Biochemist: What are the two sequences?

Structural biologist: The target, from an ABC transporter domain-containing protein of Pythium insidiosum, is: MLFSGTLRFNMDPFNEKNDAELWDVLKKVHLYDVVQRWGCGLEYEIAEKGENLSVGQRQLLCIARALIRESKLWRQ

The starting antibody Fv, with each chain numbered sequentially, is: VH: EVKLLESGPGLVQPSQTLSLTCTVSGFSLTDYAVSWVRQPPGKGLEWIAAIYGKGSKDYNSALKSRLSINRDTSKSQVFLKMNSLQTEDTAIYFCTRHGVLGAFSYWGPGTMVTVSS VL: DIQMTQSPPSLSASLGDKVTITCQASQDILKNLAWYQQKPGKAPRQLIRYAYKLELGTPSRFSGSGSGRDFSFSISNVASEDIASYYCLQAEPPYTFGAGTKLEIK

Predicted complex (target, then binder):
Amino acid sequence: MLFSGTLRFNMDPFNEKNDAELWDVLKKVHLYDVVQRWGCGLEYEIAEKGENLSVGQRQLLCIARALIRESKLWRQ
Amino acid sequence: EVKLLESGPGLVQPSQTLSLTCTVSGFSLTDYAVSWVRQPPGKGLEWIAAIYGKGSKDYNSALKSRLSINRDTSKSQVFLKMNSLQTEDTAIYFCTRHGVLGAFSYWGPGTMVTVSS
Amino acid sequence: DIQMTQSPPSLSASLGDKVTITCQASQDILKNLAWYQQKPGKAPRQLIRYAYKLELGTPSRFSGSGSGRDFSFSISNVASEDIASYYCLQAEPPYTFGAGTKLEIK
Repeated sequence: MLFSGTLRFNMDPFNEKNDAELWDVLKKVHLYDVVQRWGCGLEYEIAEKGENLSVGQRQLLCIARALIRESKLWRQ
Repeated sequence: EVKLLESGPGLVQPSQTLSLTCTVSGFSLTDYAVSWVRQPPGKGLEWIAAIYGKGSKDYNSALKSRLSINRDTSKSQVFLKMNSLQTEDTAIYFCTRHGVLGAFSYWGPGTMVTVSS
Repeated sequence: DIQMTQSPPSLSASLGDKVTITCQASQDILKNLAWYQQKPGKAPRQLIRYAYKLELGTPSRFSGSGSGRDFSFSISNVASEDIASYYCLQAEPPYTFGAGTKLEIK
């Protein structure tokens, strides 16, 4: 589920990762080039339920959020 | 405050190379993309090229073989080079910063480039 | 590349009128469309992002709507300061502007 807010918030709602880590996750889910072309990177505006994104982009972004969550648990 | 300012040669001859500089302030080139857009006198707007925060580039398909966009992030400058100028390249050239939903949200005042013998 | 067909190329209106400008994309662009105002001798100014969202400072008499391929832009209660050219932009690279609409006041 995606929420109205920035891409940064949707990936990392508890603000636990730095920008380099967030961009690395975007590379892993094959969203790096797409997000770059949105023009403002992690500050890109996500509409409610991600309605401004394609279905595939929404799915990949949810995977990105899960990877960030798993990375935290691994380091702990 | 976001600002963009174009500078260029004003008058150039056909077949020469155009070099334009966009100097920006109020944001980092590593955070926001910058595009060039031109407008021939009395005509509409035409997007030319973009350079993105991580350094990727896109070009107008019809002009791509003659274009190069680059930047110096430490000097807050974006550069446009266009080879093999023709009179049809006469236009006002704008640089513009991308916004939070794509599109171009901040614009420079533009610089006029005249291609004439 | 995505082509944008903007109509009409010119408009003449009386003060207080409502005017509507349309843009049609050659393929589905969702709501990735922006609207710009350009006054003579000035840089373009973004009025609307994402088909319908007003930029900060855009008067509420301006509106946009549409999705997919068909988009509309309206000015209610046209005022003398609205004399300008108006452009749509499909906001996915490679970016494409509509041909523009020149608004004049009778």

Every structure and binding effect here is computed, not measured.

Biochemist: Where does the antibody sit?

Structural biologist: Heavy CDR-H2 meets the target's helical residues W23, Y32, Q36 and R37. CDR-H1 and CDR-H3 cover the target loop from G39 to E45, and the light chain reaches R37, E45 and N52.

Biochemist: The first step is heavy Y52->W, in CDR-H2, where tyrosine packs against target Q36 and R37. Does that make a better binder?

Structural biologist: No, a far worse one by prediction, with no dependable pose. The larger indole may not fit the tyrosine's space.

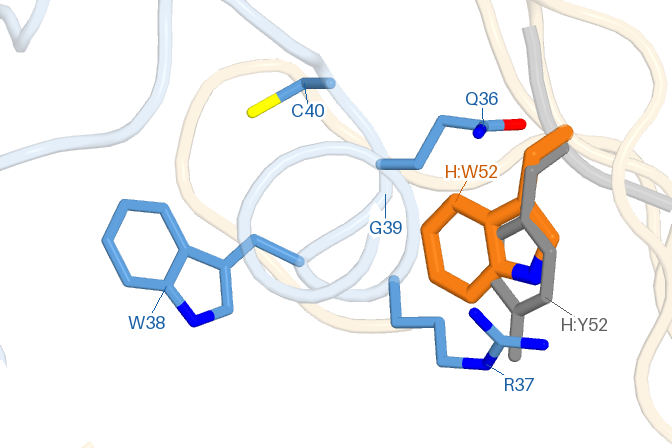
Heavy Y52->W overlaid on the earlier pose near target Q36 and R37, with the old side chain gray, the new one orange and target residues blue. Throughout, dashed lines are the polar contacts of just the one model drawn; the description keeps to bonds found in a majority of the models.

Biochemist: Next come heavy D58->G, V100->I and L101->R. D58 forms a salt bridge with target R37, V100 touches C40 and pairs backbones with E45, and L101 rests on Y44 and E45. Can I order this without worrying about losing binding?

Structural biologist: No, predicted binding drops sharply, and the placement becomes uncertain. Losing the salt bridge could matter, but the three swaps can't be separated.

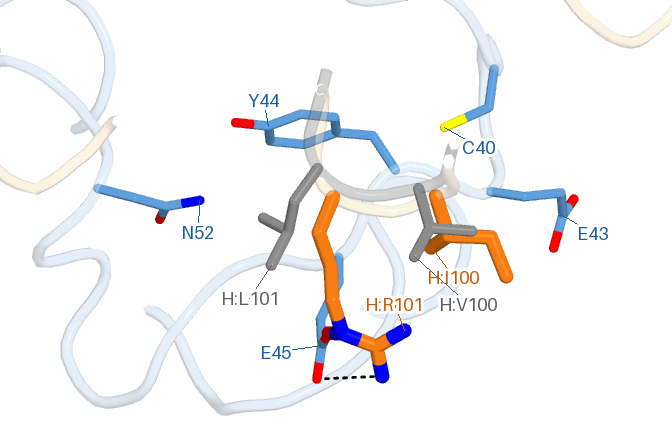
Heavy V100->I and L101->R near target C40, Y44 and E45.

Biochemist: Take heavy Y32->R with light N32->E and Y50->K. The old residues respectively contact target C40, graze Y44 and lie against N52. Is this variant worse than the running best?

Structural biologist: Yes, it is predicted to be much worse, with no reliable pose. Three new charges at neutral contacts may be costly to bury.

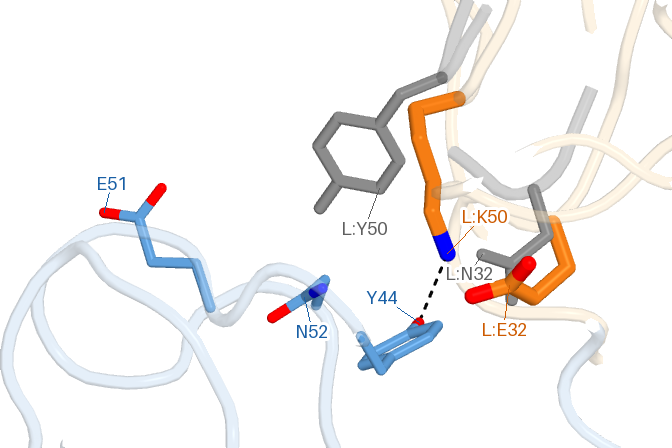
Light Y50->K and N32->E near target Y44, E51 and N52.

Biochemist: Heavy K54 lies against target W23, Y32 and Q36, and its backbone hydrogen-bonds to Q36. Does K54->E reduce binding?

Structural biologist: Yes, greatly in the model, which finds no convincing arrangement. Lysine's long stem and positive tip probably suit those aromatic rings better than a carboxylate does.

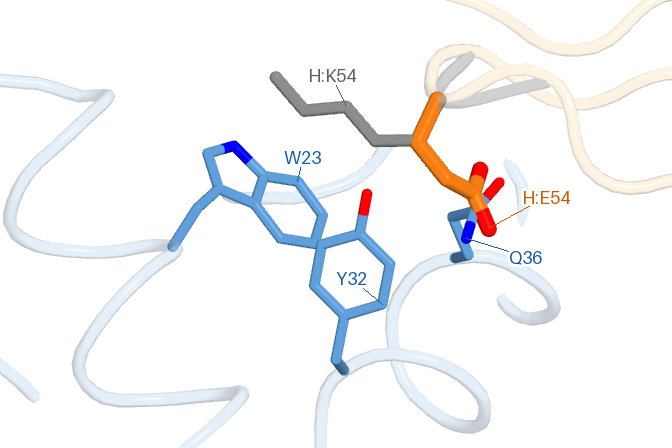
Heavy K54->E overlaid on the earlier pose beside target W23, Y32 and Q36.

Biochemist: Now heavy Y52->L with light L30->D and Y50->F. Heavy Y52 sits on target Q36 and R37, while light L30 brushes N52 and Y50 packs against it. Does this bind less or more avidly?

Structural biologist: Far less avidly, as predicted, and without a settled pose. Losing the heavy Y52 ring is one suspect among three.

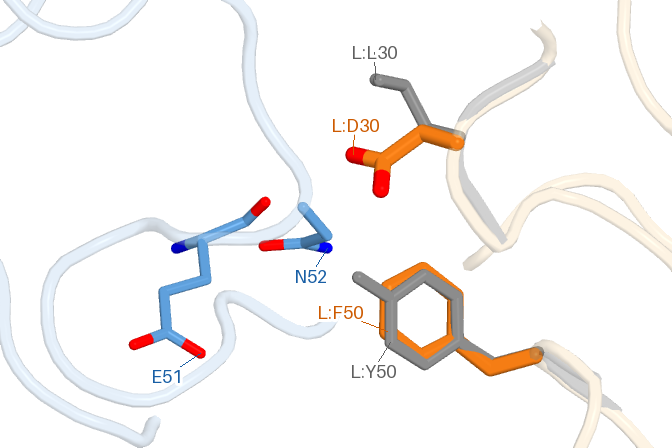
Light Y50->F and L30->D overlaid on the earlier pose near target E51 and N52.

Biochemist: Consider heavy Y32->F, K54->E and H98->Q, whose old side chains meet target C40, the W23 patch and G39 respectively. Is the effect on affinity positive, negative or null?

Structural biologist: Strongly negative in the prediction, with no trustworthy pose. K54->E does that alone, so we learn little about its companions.

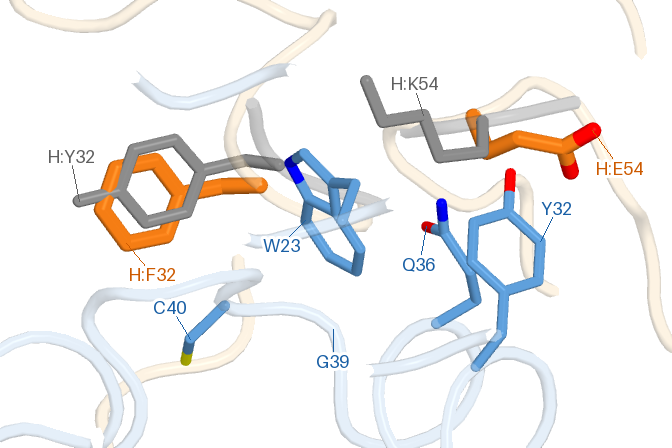
Heavy K54->E and Y32->F near target W23, Y32, Q36 and C40.

Biochemist: What about heavy D31->Y, D58->S and G102->Q? D31 skims target G39 to G41, D58 pairs with R37, and G102 grazes W38 and Y44. A better binder?

Structural biologist: No, a much worse one in the model, and its position is unresolved. This step also removes the R37 salt bridge, though added bulk at the other positions could be responsible.

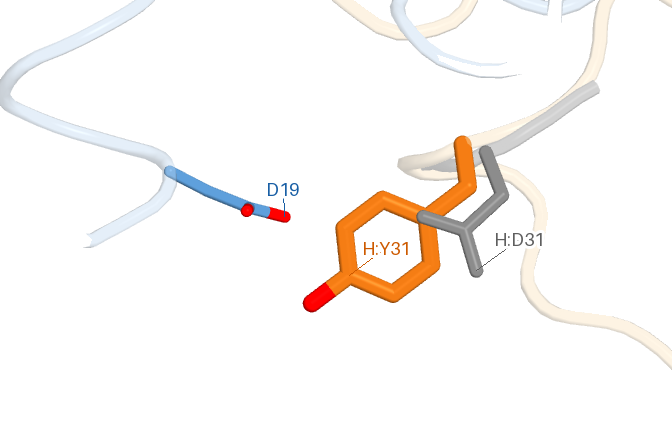
Heavy D31->Y overlaid on the earlier pose, with target D19.

Biochemist: Light Y50, in CDR-L2, leans on target N52. Can I safely order Y50->F alone?

Structural biologist: Yes, predicted binding holds about steady. Phenylalanine keeps that contact, so the hydroxyl seems dispensable. Light K31 gains a salt bridge to target E51, while heavy G55 and S56 lose backbone hydrogen bonds to Q36 and heavy K54 leaves target Y32. The starting design remains the running best.

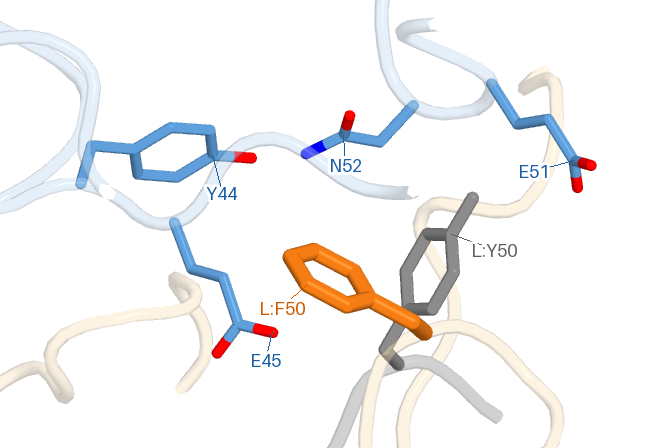
Light Y50->F near target E51 and N52.

Biochemist: Heavy G53, in CDR-H2, has no lasting contact with the target. Is G53->I worse than the running best?

Structural biologist: No, it is predicted to be far better, and we carry it forward. Isoleucine packs against target W23 and Q36, probably filling empty space with a hydrophobic group. That apparently outweighs losing hydrogen bonds from heavy G55 to Q36 and light Y95 to R37, plus heavy D58's packing on R37.

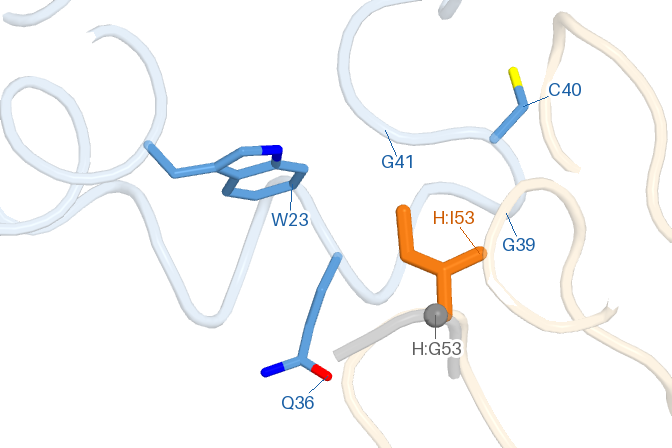
Heavy G53->I beside target W23 and Q36.

Biochemist: On that background, take heavy D31->Y, Y52->L and G99->A. D31 brushes target G39 and C40, Y52 covers Q36 and R37, and G99 skims W38 and C40. Do they reduce binding?

Structural biologist: Yes, severely by prediction, leaving no credible pose. Heavy Y52 is replaced again, but no single swap can be blamed.

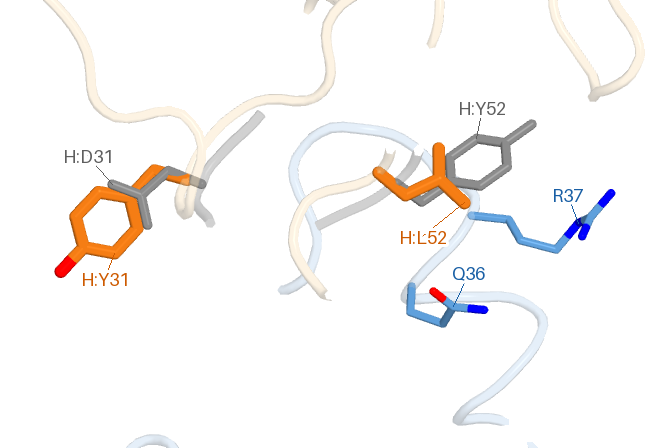
Heavy Y52->L and D31->Y, with target Q36 and R37.

Biochemist: Heavy S56, in CDR-H2, hydrogen-bonds to target Q36 through both backbone and side chain. Does S56->A bind less or more avidly?

Structural biologist: More avidly in the model, so it joins the running best. The backbone bond survives, and the methyl group packs against Q36. Perhaps the hydroxyl's bond never repays the cost of shedding its water.

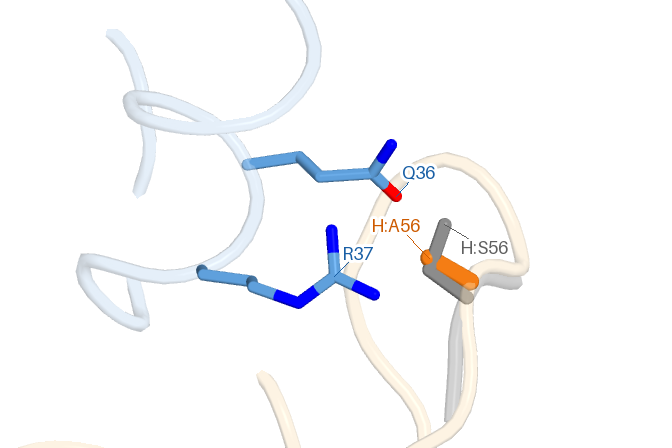
Heavy S56->A near target Q36 and R37.

Biochemist: Next are heavy Y32->W and A33->S, in CDR-H1, with light Y95->V. Heavy Y32 rests on target C40, A33 packs and pairs backbones with G39, and light Y95 just reaches R37. Positive, negative or null?

Structural biologist: Predicted positive, and all three are kept. Heavy W32 stays on C40, S33 adds a hydrogen bond to the G39 backbone, and light V95 makes no persistent contact. Light L30 now packs against target N52 and L53, and light N32 bonds to the N52 backbone. The extra contacts plausibly help, but the credit belongs to the set.

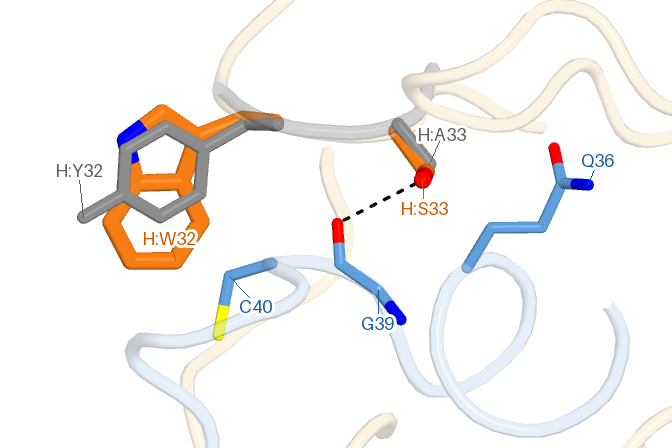
Heavy A33->S and Y32->W beside target G39 and C40.

Biochemist: Heavy G99, in CDR-H3, lightly touches target W38 and C40. Does G99->L make a better binder?

Structural biologist: No, a worse one by prediction. Leucine only grazes G39 and C40, although heavy V100 gains contact with Y44. The contacts don't explain the drop; the loop may need glycine's flexibility.

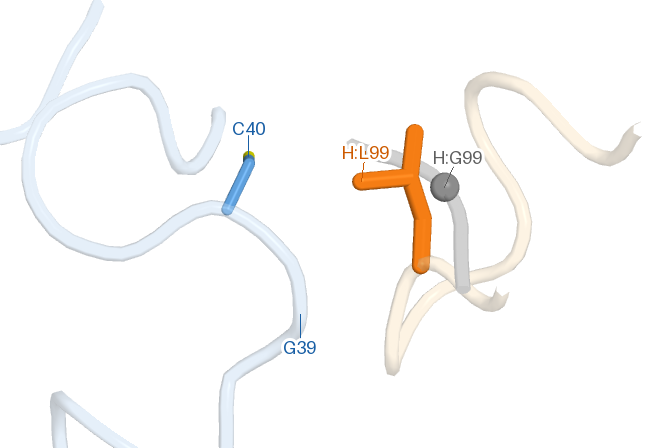
Heavy G99->L near target G39 and C40.

Biochemist: Now heavy Y52->D with light N32->G and Y50->R. Heavy Y52 lies on target Q36 and R37, light N32 bonds to the N52 backbone, and light Y50 meets A47 and N52. Can I order it without losing binding?

Structural biologist: No, expect a steep drop, with no well-defined pose. Two packing rings and a hydrogen-bonding amide go at once, and any could matter.

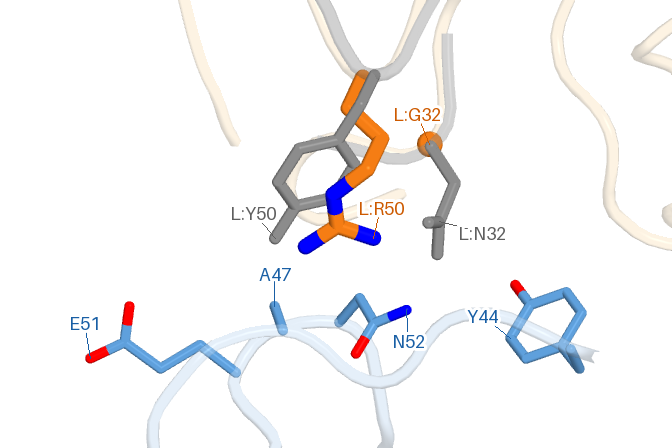
Light Y50->R and N32->G overlaid on the earlier pose near target A47 and N52.

Biochemist: Is heavy Y52->N alone, replacing the ring against target Q36 and R37, worse than the running best?

Structural biologist: Yes, far worse in the model. Asparagine touches and hydrogen-bonds to Q36 but loses R37, and heavy I53 and A56 lose their hold on Q36. With both a larger and a smaller residue faring badly, tyrosine's shape probably supports the whole loop.

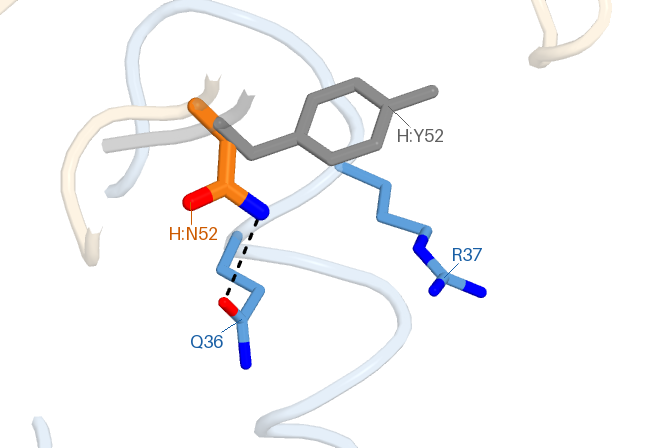
Heavy Y52->N beside target Q36 and R37.

Biochemist: Light N32, in CDR-L1, hydrogen-bonds to the backbone of target N52. Does N32->W reduce binding?

Structural biologist: Yes, the predicted loss is large. Tryptophan keeps a bond to that backbone and adds packing against W38 and Y44, so the contacts don't account for it. Crowding is one possibility.

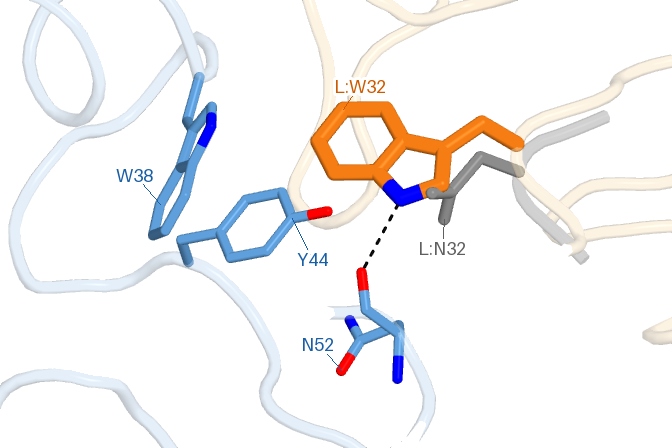
Light N32->W among target W38, Y44 and N52.

Biochemist: Which design is best overall?

Structural biologist: The one carrying heavy Y32->W, A33->S, G53->I and S56->A with light Y95->V. It is predicted to bind far better than the start, with a confidently modelled interface: VH: EVKLLESGPGLVQPSQTLSLTCTVSGFSLTDWSVSWVRQPPGKGLEWIAAIYIKGAKDYNSALKSRLSINRDTSKSQVFLKMNSLQTEDTAIYFCTRHGVLGAFSYWGPGTMVTVSS VL: DIQMTQSPPSLSASLGDKVTITCQASQDILKNLAWYQQKPGKAPRQLIRYAYKLELGTPSRFSGSGSGRDFSFSISNVASEDIASYYCLQAEPPVTFGAGTKLEIK

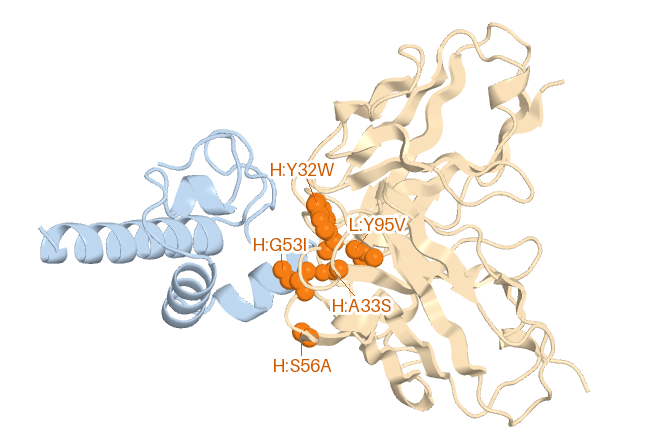
The final complex, with the target pale blue, the binder pale orange and side chains that differ from the start as orange spheres.

Biochemist: So what does this target want?

Structural biologist: The predictions favor close packing by heavy CDR-H2 around target W23, Q36 and R37: tyrosine at 52, hydrophobic isoleucine at 53, lysine at 54 and small alanine at 56. Along target G39 and C40, the best design has an aromatic at heavy 32 and serine at 33, though these arrive together with light V95.

It also keeps the salt bridges from heavy D58 to target R37 and light K53 to E45, and heavy V100's backbone bond to E45, none of them tested alone. Near target N52, light 50 accepts either tyrosine or phenylalanine.

The predictions argue against replacing heavy Y52, putting an acid at heavy 54, or adding bulk at heavy G99 or light N32, even when that bulk brings new contacts.